Designing a nanobody against an HxlR-type helix-turn-helix protein

The target is an HxlR-type helix-turn-helix domain-containing protein from Bacillaceae, and the binder is a 115-residue nanobody.

Target sequence: MDQKKICPRFEKALKILNHRWNTLLIFQLLDGPQRYSVIKNQLNISSRVLTERLKELETEEIVLRTVIPSTPVVIEYELTEKGYALAPVLKAIEQWSSEWVAITEK

Starting nanobody: EVQLVESGGGLVQAGESLRLSCAASGSLSKYNLMGWYRQPPGKQREGVAAITYSGIASYAESVKGRFAISKANAKNTVYLQMNSLRPEDTAVYYCKVLRRLDQYWGQGTQVTVSS

Structure prediction before any mutation:
Amino acid sequence: MDQKKICPRFEKALKILNHRWNTLLIFQLLDGPQRYSVIKNQLNISSRVLTERLKELETEEIVLRTVIPSTPVVIEYELTEKGYALAPVLKAIEQWSSEWVAITEK
Amino acid sequence: EVQLVESGGGLVQAGESLRLSCAASGSLSKYNLMGWYRQPPGKQREGVAAITYSGIASYAESVKGRFAISKANAKNTVYLQMNSLRPEDTAVYYCKVLRRLDQYWGQGTQVTVSS
Repeated sequence: MDQKKICPRFEKALKILNHRWNTLLIFQLLDGPQRYSVIKNQLNISSRVLTERLKELETEEIVLRTVIPSTPVVIEYELTEKGYALAPVLKAIEQWSSEWVAITEK
Repeated sequence: EVQLVESGGGLVQAGESLRLSCAASGSLSKYNLMGWYRQPPGKQREGVAAITYSGIASYAESVKGRFAISKANAKNTVYLQMNSLRPEDTAVYYCKVLRRLDQYWGQGTQVTVSS
């Protein structure tokens, strides 16, 4: 890295990951396919924000929206291979936080 | 502990087929992503194919139409069917599985394709 400026690809990745809900959604979906209502309740996130964030992650091909033909129709969200490729990044954050981030106790 | 046992590698001639197997410890339902990577001689390890828990397959551009990934949950095994093999497919092939944040790798199986 001999450039003084930040690589555009890295900057774009940071823009995606710096949004609190984007990262938490990816973390939640590491458990596998989930319905909208499950994600909403688990994260305690408003419907407006969840819909907006899922749409962004679909556009980035990190999340896939799947329609399951049943009665009634079931819609699930899951990580793509690109989305699962972020697991090592989240693992590193988890490891770093366990060593360096203090949790205040009473 | 997750254990992966790869098999099915070998020496074949160009145009022939091989089927790689990766037997996983425990149920495949524990893994969110399962896949195959390869490391050609003198090159970096690269992704070949992956299959999600729900069965969505993805492939490197260089193998699309020739390779097929599948899984057999009853046998706790992930397969890579490799057809129309080329000398450039020569590599050590590795199975990888992902359970949430944890990645697990097999020890690898050699595939050599002679012209």

The site spans helical residues of the target (including F27, L30, D31, E81, Y84, A87, L90 and K91), strand residues (L64, E78, L79) and loop residues (G32, P33, T80). Numbering is sequential along each chain, with no antibody scheme applied. All structures, and all verdicts on binding, are computed rather than measured. Each design is made from and compared with the template, the best design so far.

1. In the starting nanobody, CDR2 residue T52 grazes target E78, L79 and Y84, and S54 hydrogen-bonds to E78. In CDR3, L98 rests on target Y84 and A87, and L101 lies against F27, L30, A87, L90 and K91. Does T52A/S54K/L98R/L101F help or harm binding? It is predicted to harm it greatly, and no reliable complex emerges. Charge at 98 or a ring at 101 may fit this largely nonpolar surface poorly, though neither is tested alone.

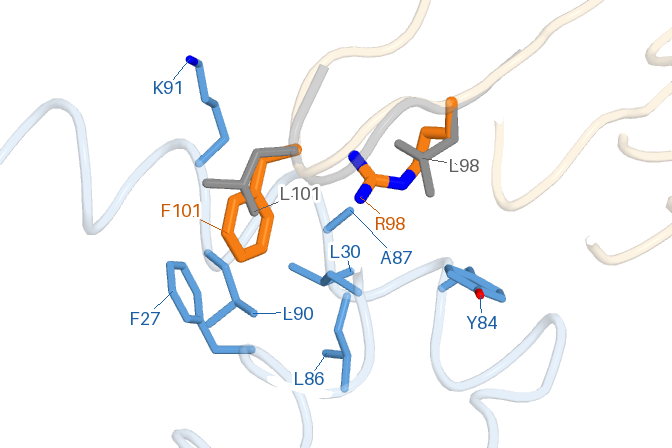
L101F and L98R, laid onto the template's pose near target F27, L30, Y84 and A87, with old side chains gray, new ones orange and target residues blue. Each close-up shows one of several predicted models, with close polar atoms joined by dashes; only those that persist from model to model count as bonds in the text.

2. N32 in CDR1 hydrogen-bonds to the backbone of target L30 and touches Y84, while T52 makes only glancing contact. Does N32D/T52V do anything to binding? Yes, it sharply weakens predicted binding, leaving the placement uncertain. Aspartate lacks asparagine's hydrogen-bond donor and would bring negative charge near target D31, a plausible cause.

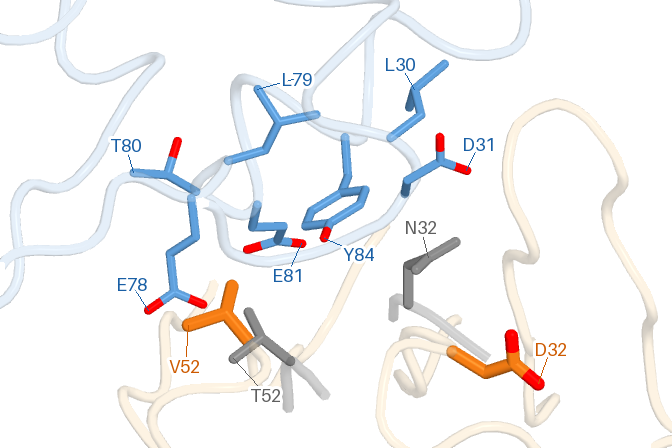
T52V and N32D near target L30, D31, E78 and Y84.

3. N32 and L101 both contact target L30, one through a hydrogen bond and the other through packing. Does N32K/L101K make the nanobody bind better? No, it is predicted to bind far worse, with no dependable pose. Lysine at 101 would put a charge among nonpolar side chains and beside target K91, which is probably costly.

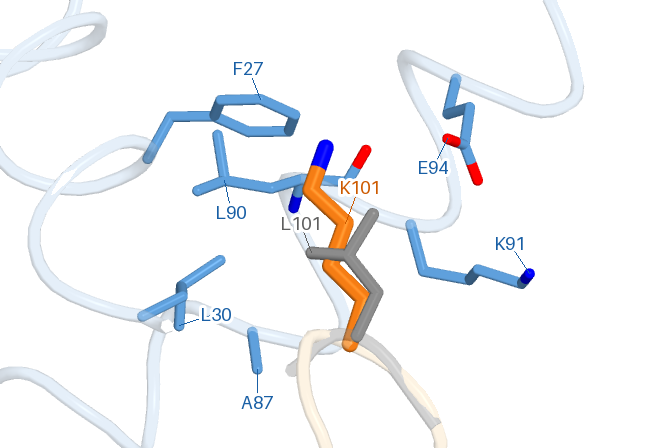
L101K, laid onto the template's pose among target F27, L30, L90 and K91.

4. N32 has its hydrogen bond to the target L30 backbone, and S58 in CDR2 touches and hydrogen-bonds to target E81. Does N32T/S58Y hold the target as well as before? Yes, and better, by prediction. T32 sits against target D31 and Y84, and Y58 covers T80 and E81. Both old hydrogen bonds go, as does binder R100's packing against target L30, so the new packing apparently outweighs them. This becomes the template.

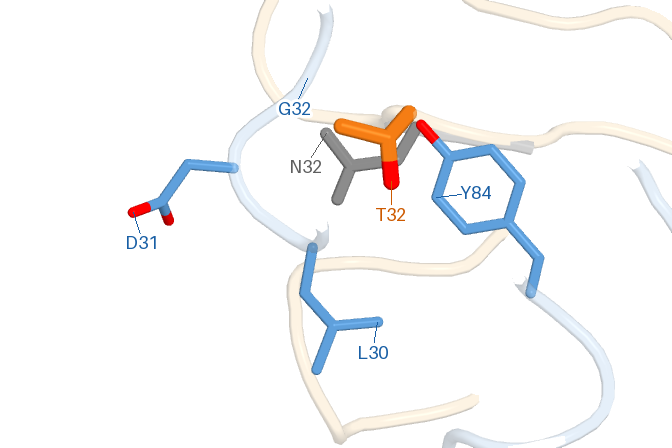
N32T beside target L30, D31, G32 and Y84.

5. L33 in CDR1 and L98 in CDR3 both lean on target Y84, and L98 also reaches A87. What is the expected effect of L33Y/L98H? Binding is expected to fall steeply, and the model cannot settle on a complex. Both replacements add polar groups where leucines met the target's aromatic ring, which may spoil the fit.

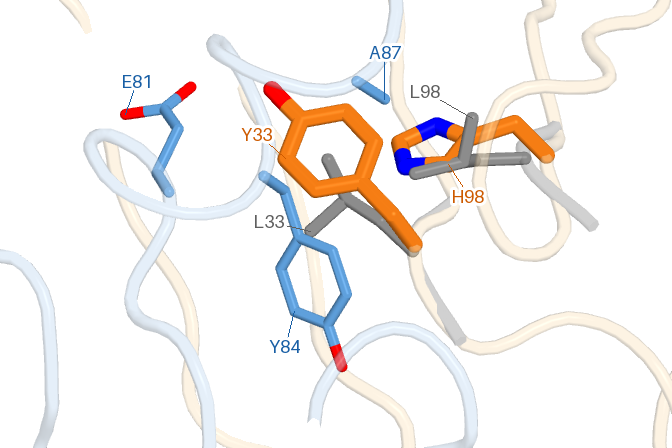
L98H and L33Y, laid onto the template's pose near target E81, Y84 and A87.

6. T32 touches target D31 and Y84, Y53 in CDR2 rests on target P33, L98 meets Y84 and A87, and D102 in CDR3 forms a salt bridge with K91. Does T32F/Y53W/L98S/D102N help or harm? It does great harm to predicted binding, and no trustworthy pose remains. Crowding at 32 or 53, lost packing at 98 and lost charge at 102 are all possible causes.

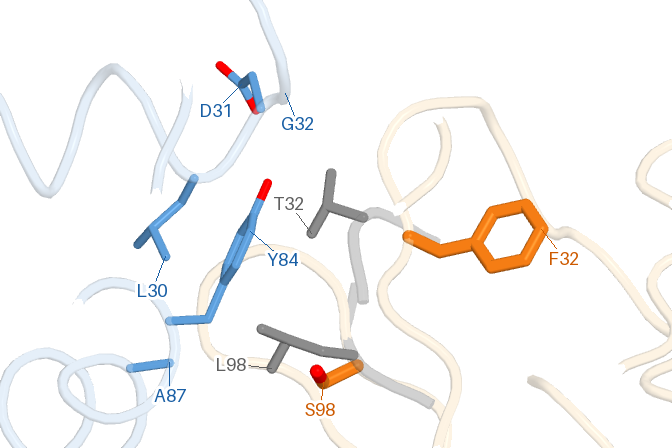
T32F and L98S, laid onto the template's pose near target D31, Y84 and A87.

7. T52 only brushes the target, while nearby I56 packs against target L64. Does T52W/I56Y change binding at all? Yes, modelled binding is much weaker, and the docking becomes unreliable. Two large rings may be more than the space beside the target's strands can take.

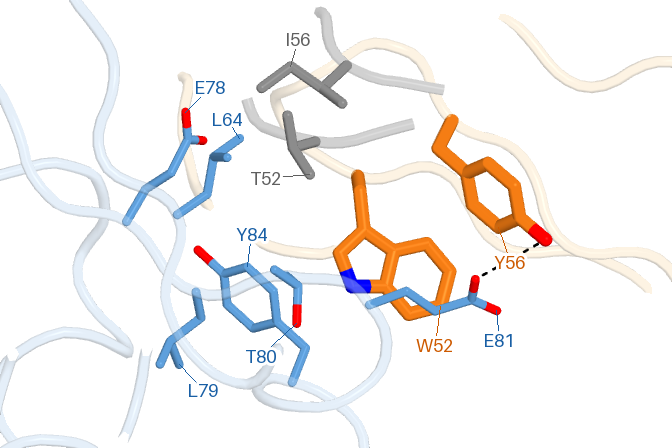
T52W and I56Y near target L64, E78 and Y84.

8. T32 meets target D31 and Y84, and Y58 lies over T80 and E81. Does T32L/Y58S improve binding? No, predicted binding is far worse, without a well-defined complex. Serine at 58 was compatible with a pose in the starting nanobody, so suspicion falls on the larger leucine at 32, perhaps compounded by losing the ring.

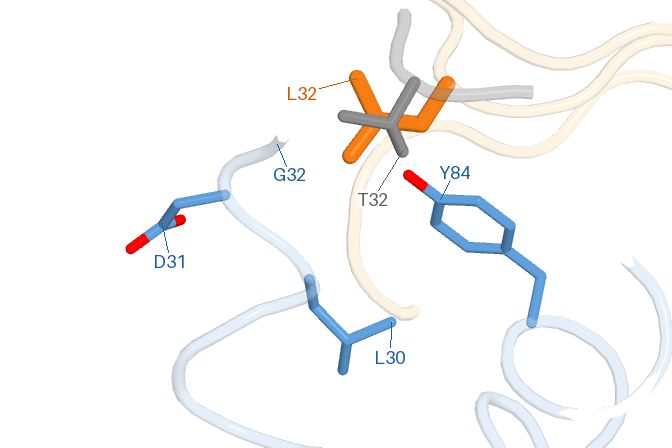
T32L beside target L30, D31 and Y84.

9. L33 touches target Y84, and Y58 contacts T80 and E81. Does L33P/Y58F hold on as well as the template? No, its predicted hold is far weaker and its position unresolved. Proline restricts the backbone and could distort CDR1, although the missing hydroxyl at 58 cannot be cleared of blame.

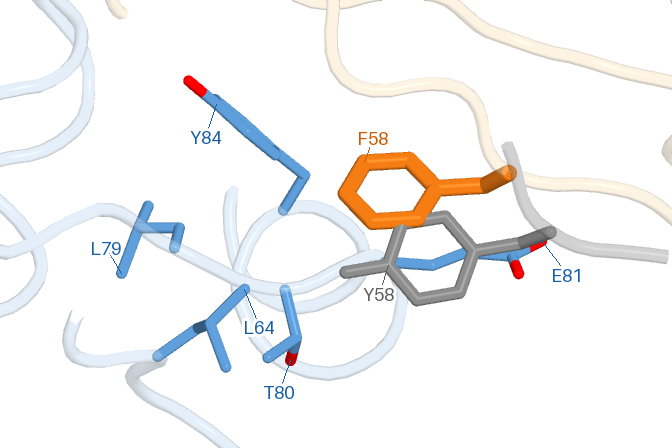
Y58F near target T80, E81 and Y84.

10. Two CDR2 tyrosines face the target, Y53 at P33 and Y58 at T80 and E81. What should Y53R/Y58M do to binding? It is expected to diminish it greatly, and no credible arrangement is found. Flexible chains probably substitute poorly for flat rings at one or both positions.

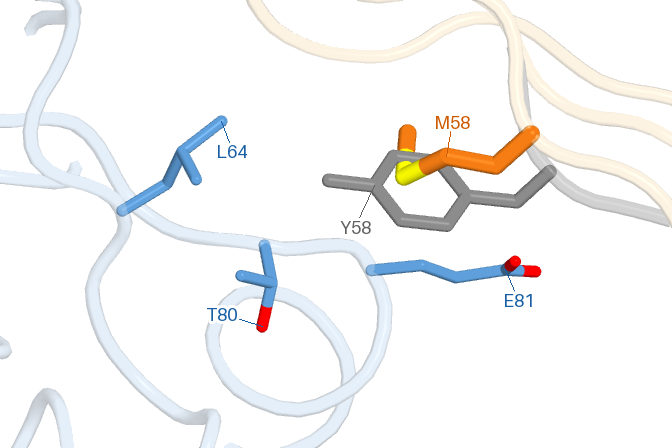
Y58M near target L64, T80 and E81.

11. Y58 covers target T80 and E81, while R100 in CDR3 touches target D31 and forms a salt bridge with it. Does Y58A/R100G help or harm? It harms predicted binding severely, though a pose survives. A58 keeps only the E81 contact, and G100 hardly reaches the target. Binder T32 gains a hydrogen bond to the target L30 backbone and T52 settles against Y84, but these evidently cannot make up for the ring and the salt bridge.

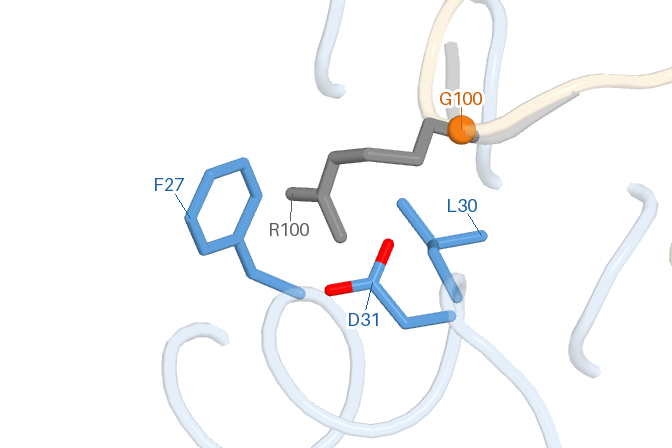
R100G near target F27, L30 and D31.

12. A50 in CDR2 touches target E81, and T52 skims E78, L79 and Y84. Does A50S/T52I have any effect? Yes, it strengthens predicted binding. S50 hydrogen-bonds to target E81, and I52 packs against E78 and Y84. Binder L33 now reaches E81 too, and Y53 and S54 gain backbone hydrogen bonds to E78. Isoleucine may fill a gap while serine secures the glutamate, seating CDR2 more closely. Both replacements enter the template.

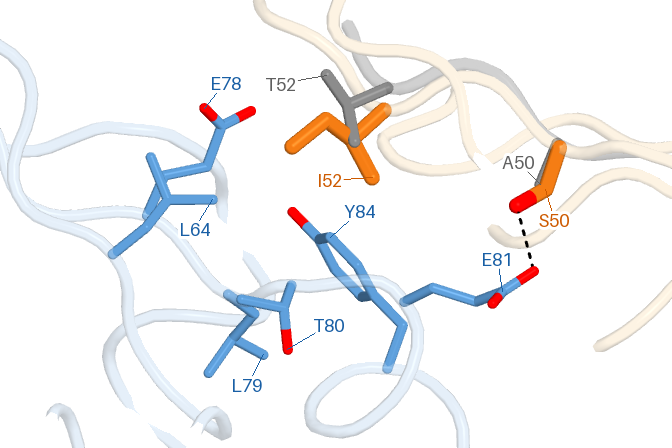
T52I and A50S near target E78, E81 and Y84.

13. L33 now contacts target E81 and Y84, while its neighbor M34 has no lasting contact with the target. Does L33F/M34A make binding better? No, predicted binding stays about the same. F33 meets the same partners, and A34 also stays clear. Binder T32 gains contact with target G32 and hydrogen bonds to Y84, without evident benefit. Position 33 seems to accept either nonpolar side chain, and the template is unchanged.

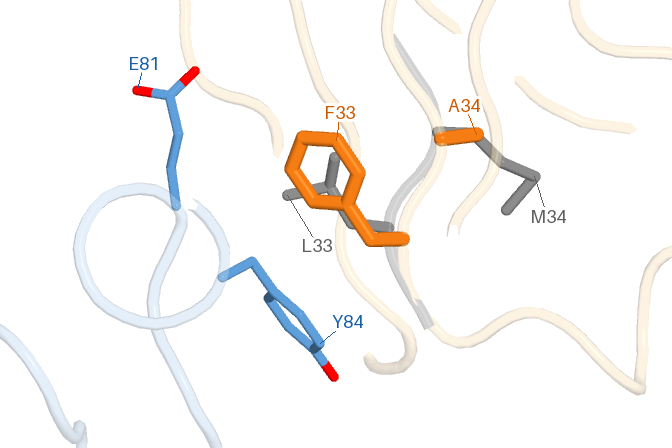
L33F and M34A with target E81 and Y84.

14. L33 meets target E81 and Y84, Y53 contacts target P33 and E78, and R100 pairs with D31. L101 occupies the patch around target F27 and L90, now touching E94 as well. Does L33K/Y53L/R100I/L101I keep its grip? No, the modelled grip is far poorer, with no convincing pose. Losing the salt bridge may contribute, as may reshaped packing at the other positions.

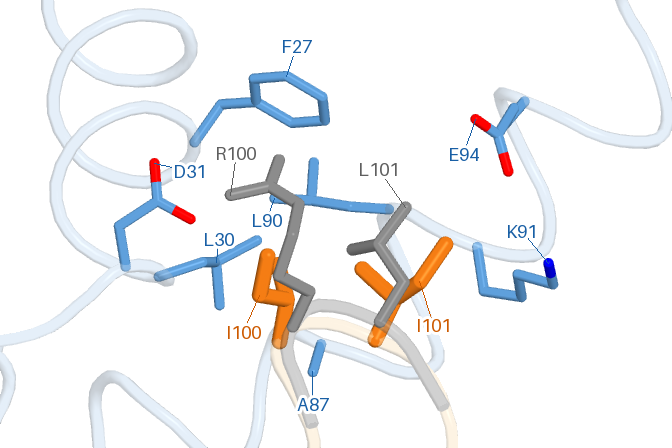
L101I and R100I, laid onto the template's pose near target F27, L30, D31 and L90.

15. L101 lies among target F27, L30, A87 and L90, and D102 pairs with K91. What effect is expected from L101A/D102Y? A large loss of binding is expected, and the nanobody cannot be placed with confidence. Alanine would leave the nonpolar patch mostly uncovered, and tyrosine offers the target's lysine no countercharge.

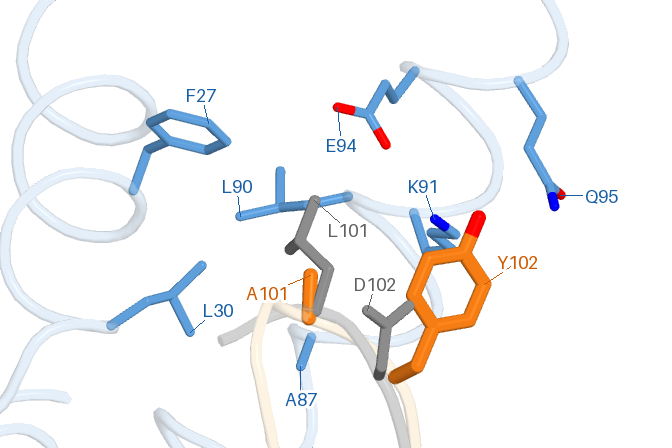
L101A and D102Y, laid onto the template's pose near target F27, L90 and K91.

16. I52 contacts target E78 and Y84, S54 hydrogen-bonds to E78, Y58 covers T80 and E81, and L101 fills the patch by F27. Does I52T/S54T/Y58A/L101K help or harm? It is predicted to harm binding badly, and the pose is again in doubt. CDR2 gives up packing while CDR3 takes the same lysine as in design 3, so the damage may be shared.

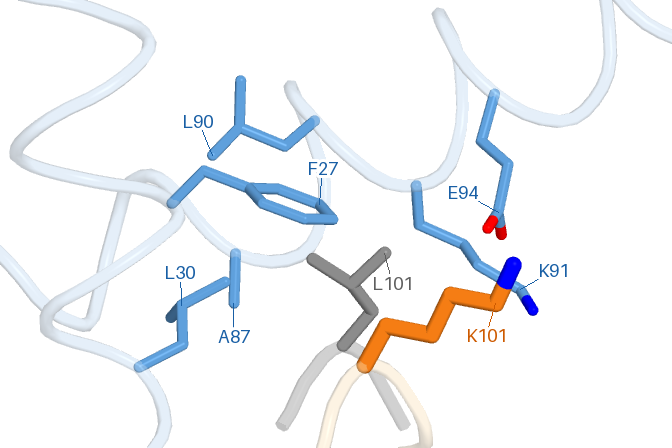
L101K, laid onto the template's pose near target F27, L30, K91 and E94.

17. I52 rests against target E78 and Y84, and D102 holds its salt bridge to K91. Does I52S/D102T alter binding? Yes, it weakens predicted binding. S52 only grazes target E78, and T102 scarcely reaches K91. Binder L33 loses target E81, and Y53 and S54 lose their backbone hydrogen bonds to E78. These contacts arrived in design 12 and vanish although S50 remains, suggesting that I52 supports them. The broken salt bridge may add to the loss.

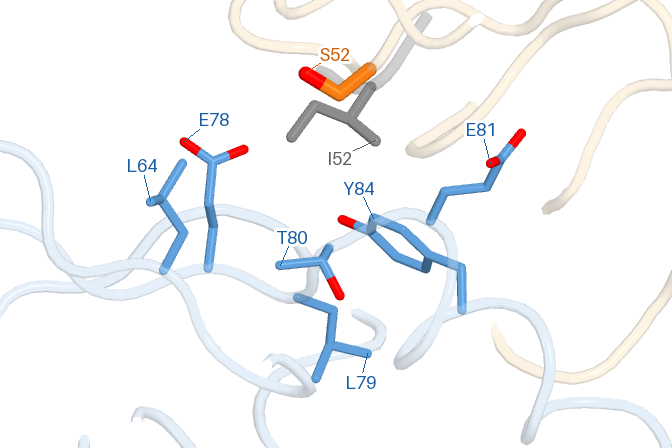
I52S near target E78, T80 and Y84.

18. Y31 and M34 in CDR1 have no stable target contact, L33 meets target E81 and Y84, and Q103 in CDR3 brushes P88. Does Y31L/L33F/M34A/Q103E bind better? Yes, predicted binding goes up. The replaced positions keep essentially the same contacts, but binder K30 now hydrogen-bonds to the backbone of target D31, and I52 also reaches T80. Since L33F/M34A alone was neutral, Y31L or Q103E probably matters, perhaps in combination with that pair, though their own contacts do not explain how. This becomes the template.

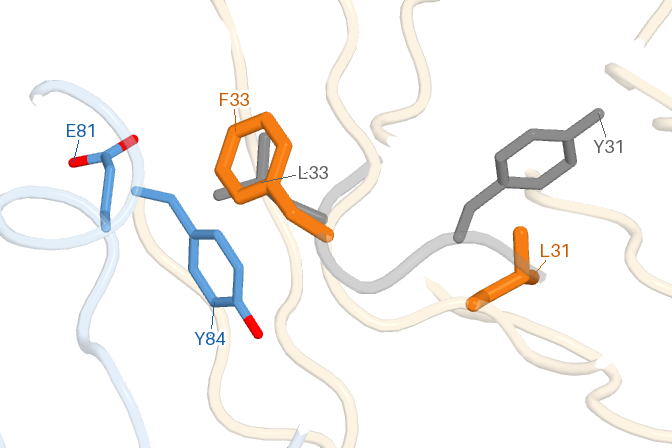
L33F and Y31L with target E81 and Y84.

Design 18 is the best overall, carrying Y31L/N32T/L33F/M34A/A50S/T52I/S58Y/Q103E. It has a confidently modelled interface and is predicted to bind far better than the starting nanobody.

Final nanobody: EVQLVESGGGLVQAGESLRLSCAASGSLSKLTFAGWYRQPPGKQREGVASIIYSGIAYYAESVKGRFAISKANAKNTVYLQMNSLRPEDTAVYYCKVLRRLDEYWGQGTQVTVSS

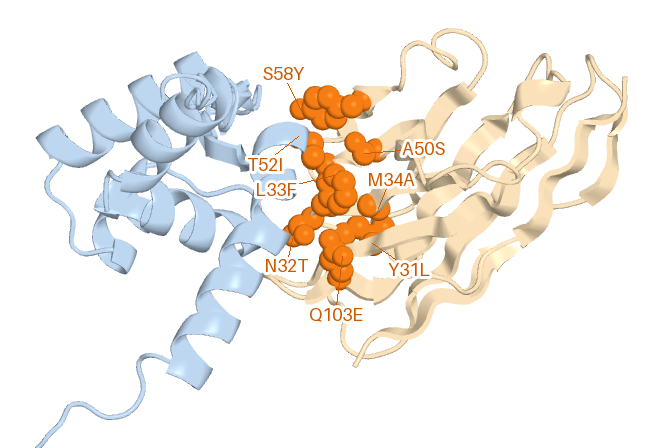
The final complex, with the target pale blue, the nanobody pale orange and side chains that differ from the start as orange spheres.

The predictions favor nonpolar packing bordered by polar partners for the target's charges. Around target Y84, they favor compact threonine at binder position 32, leucine or phenylalanine at 33, isoleucine at 52 and leucine at 98. Leucine at 101 covers the patch formed by target F27, L30, A87 and L90, flanked by R100 pairing with target D31 and D102 with K91. In CDR2, serines at 50 and 54 hydrogen-bond to target E81 and E78, tyrosines at 53 and 58 cover target P33 and T80, and I56 meets L64.

The predictions disfavor designs with bulk or charge at 32, proline or polar groups at 33, a tiny or very large side chain at 52, replacement of either CDR2 tyrosine or of leucine 98 or 101, or loss of either salt bridge. Every design combines replacements, so these preferences are inferences about each position.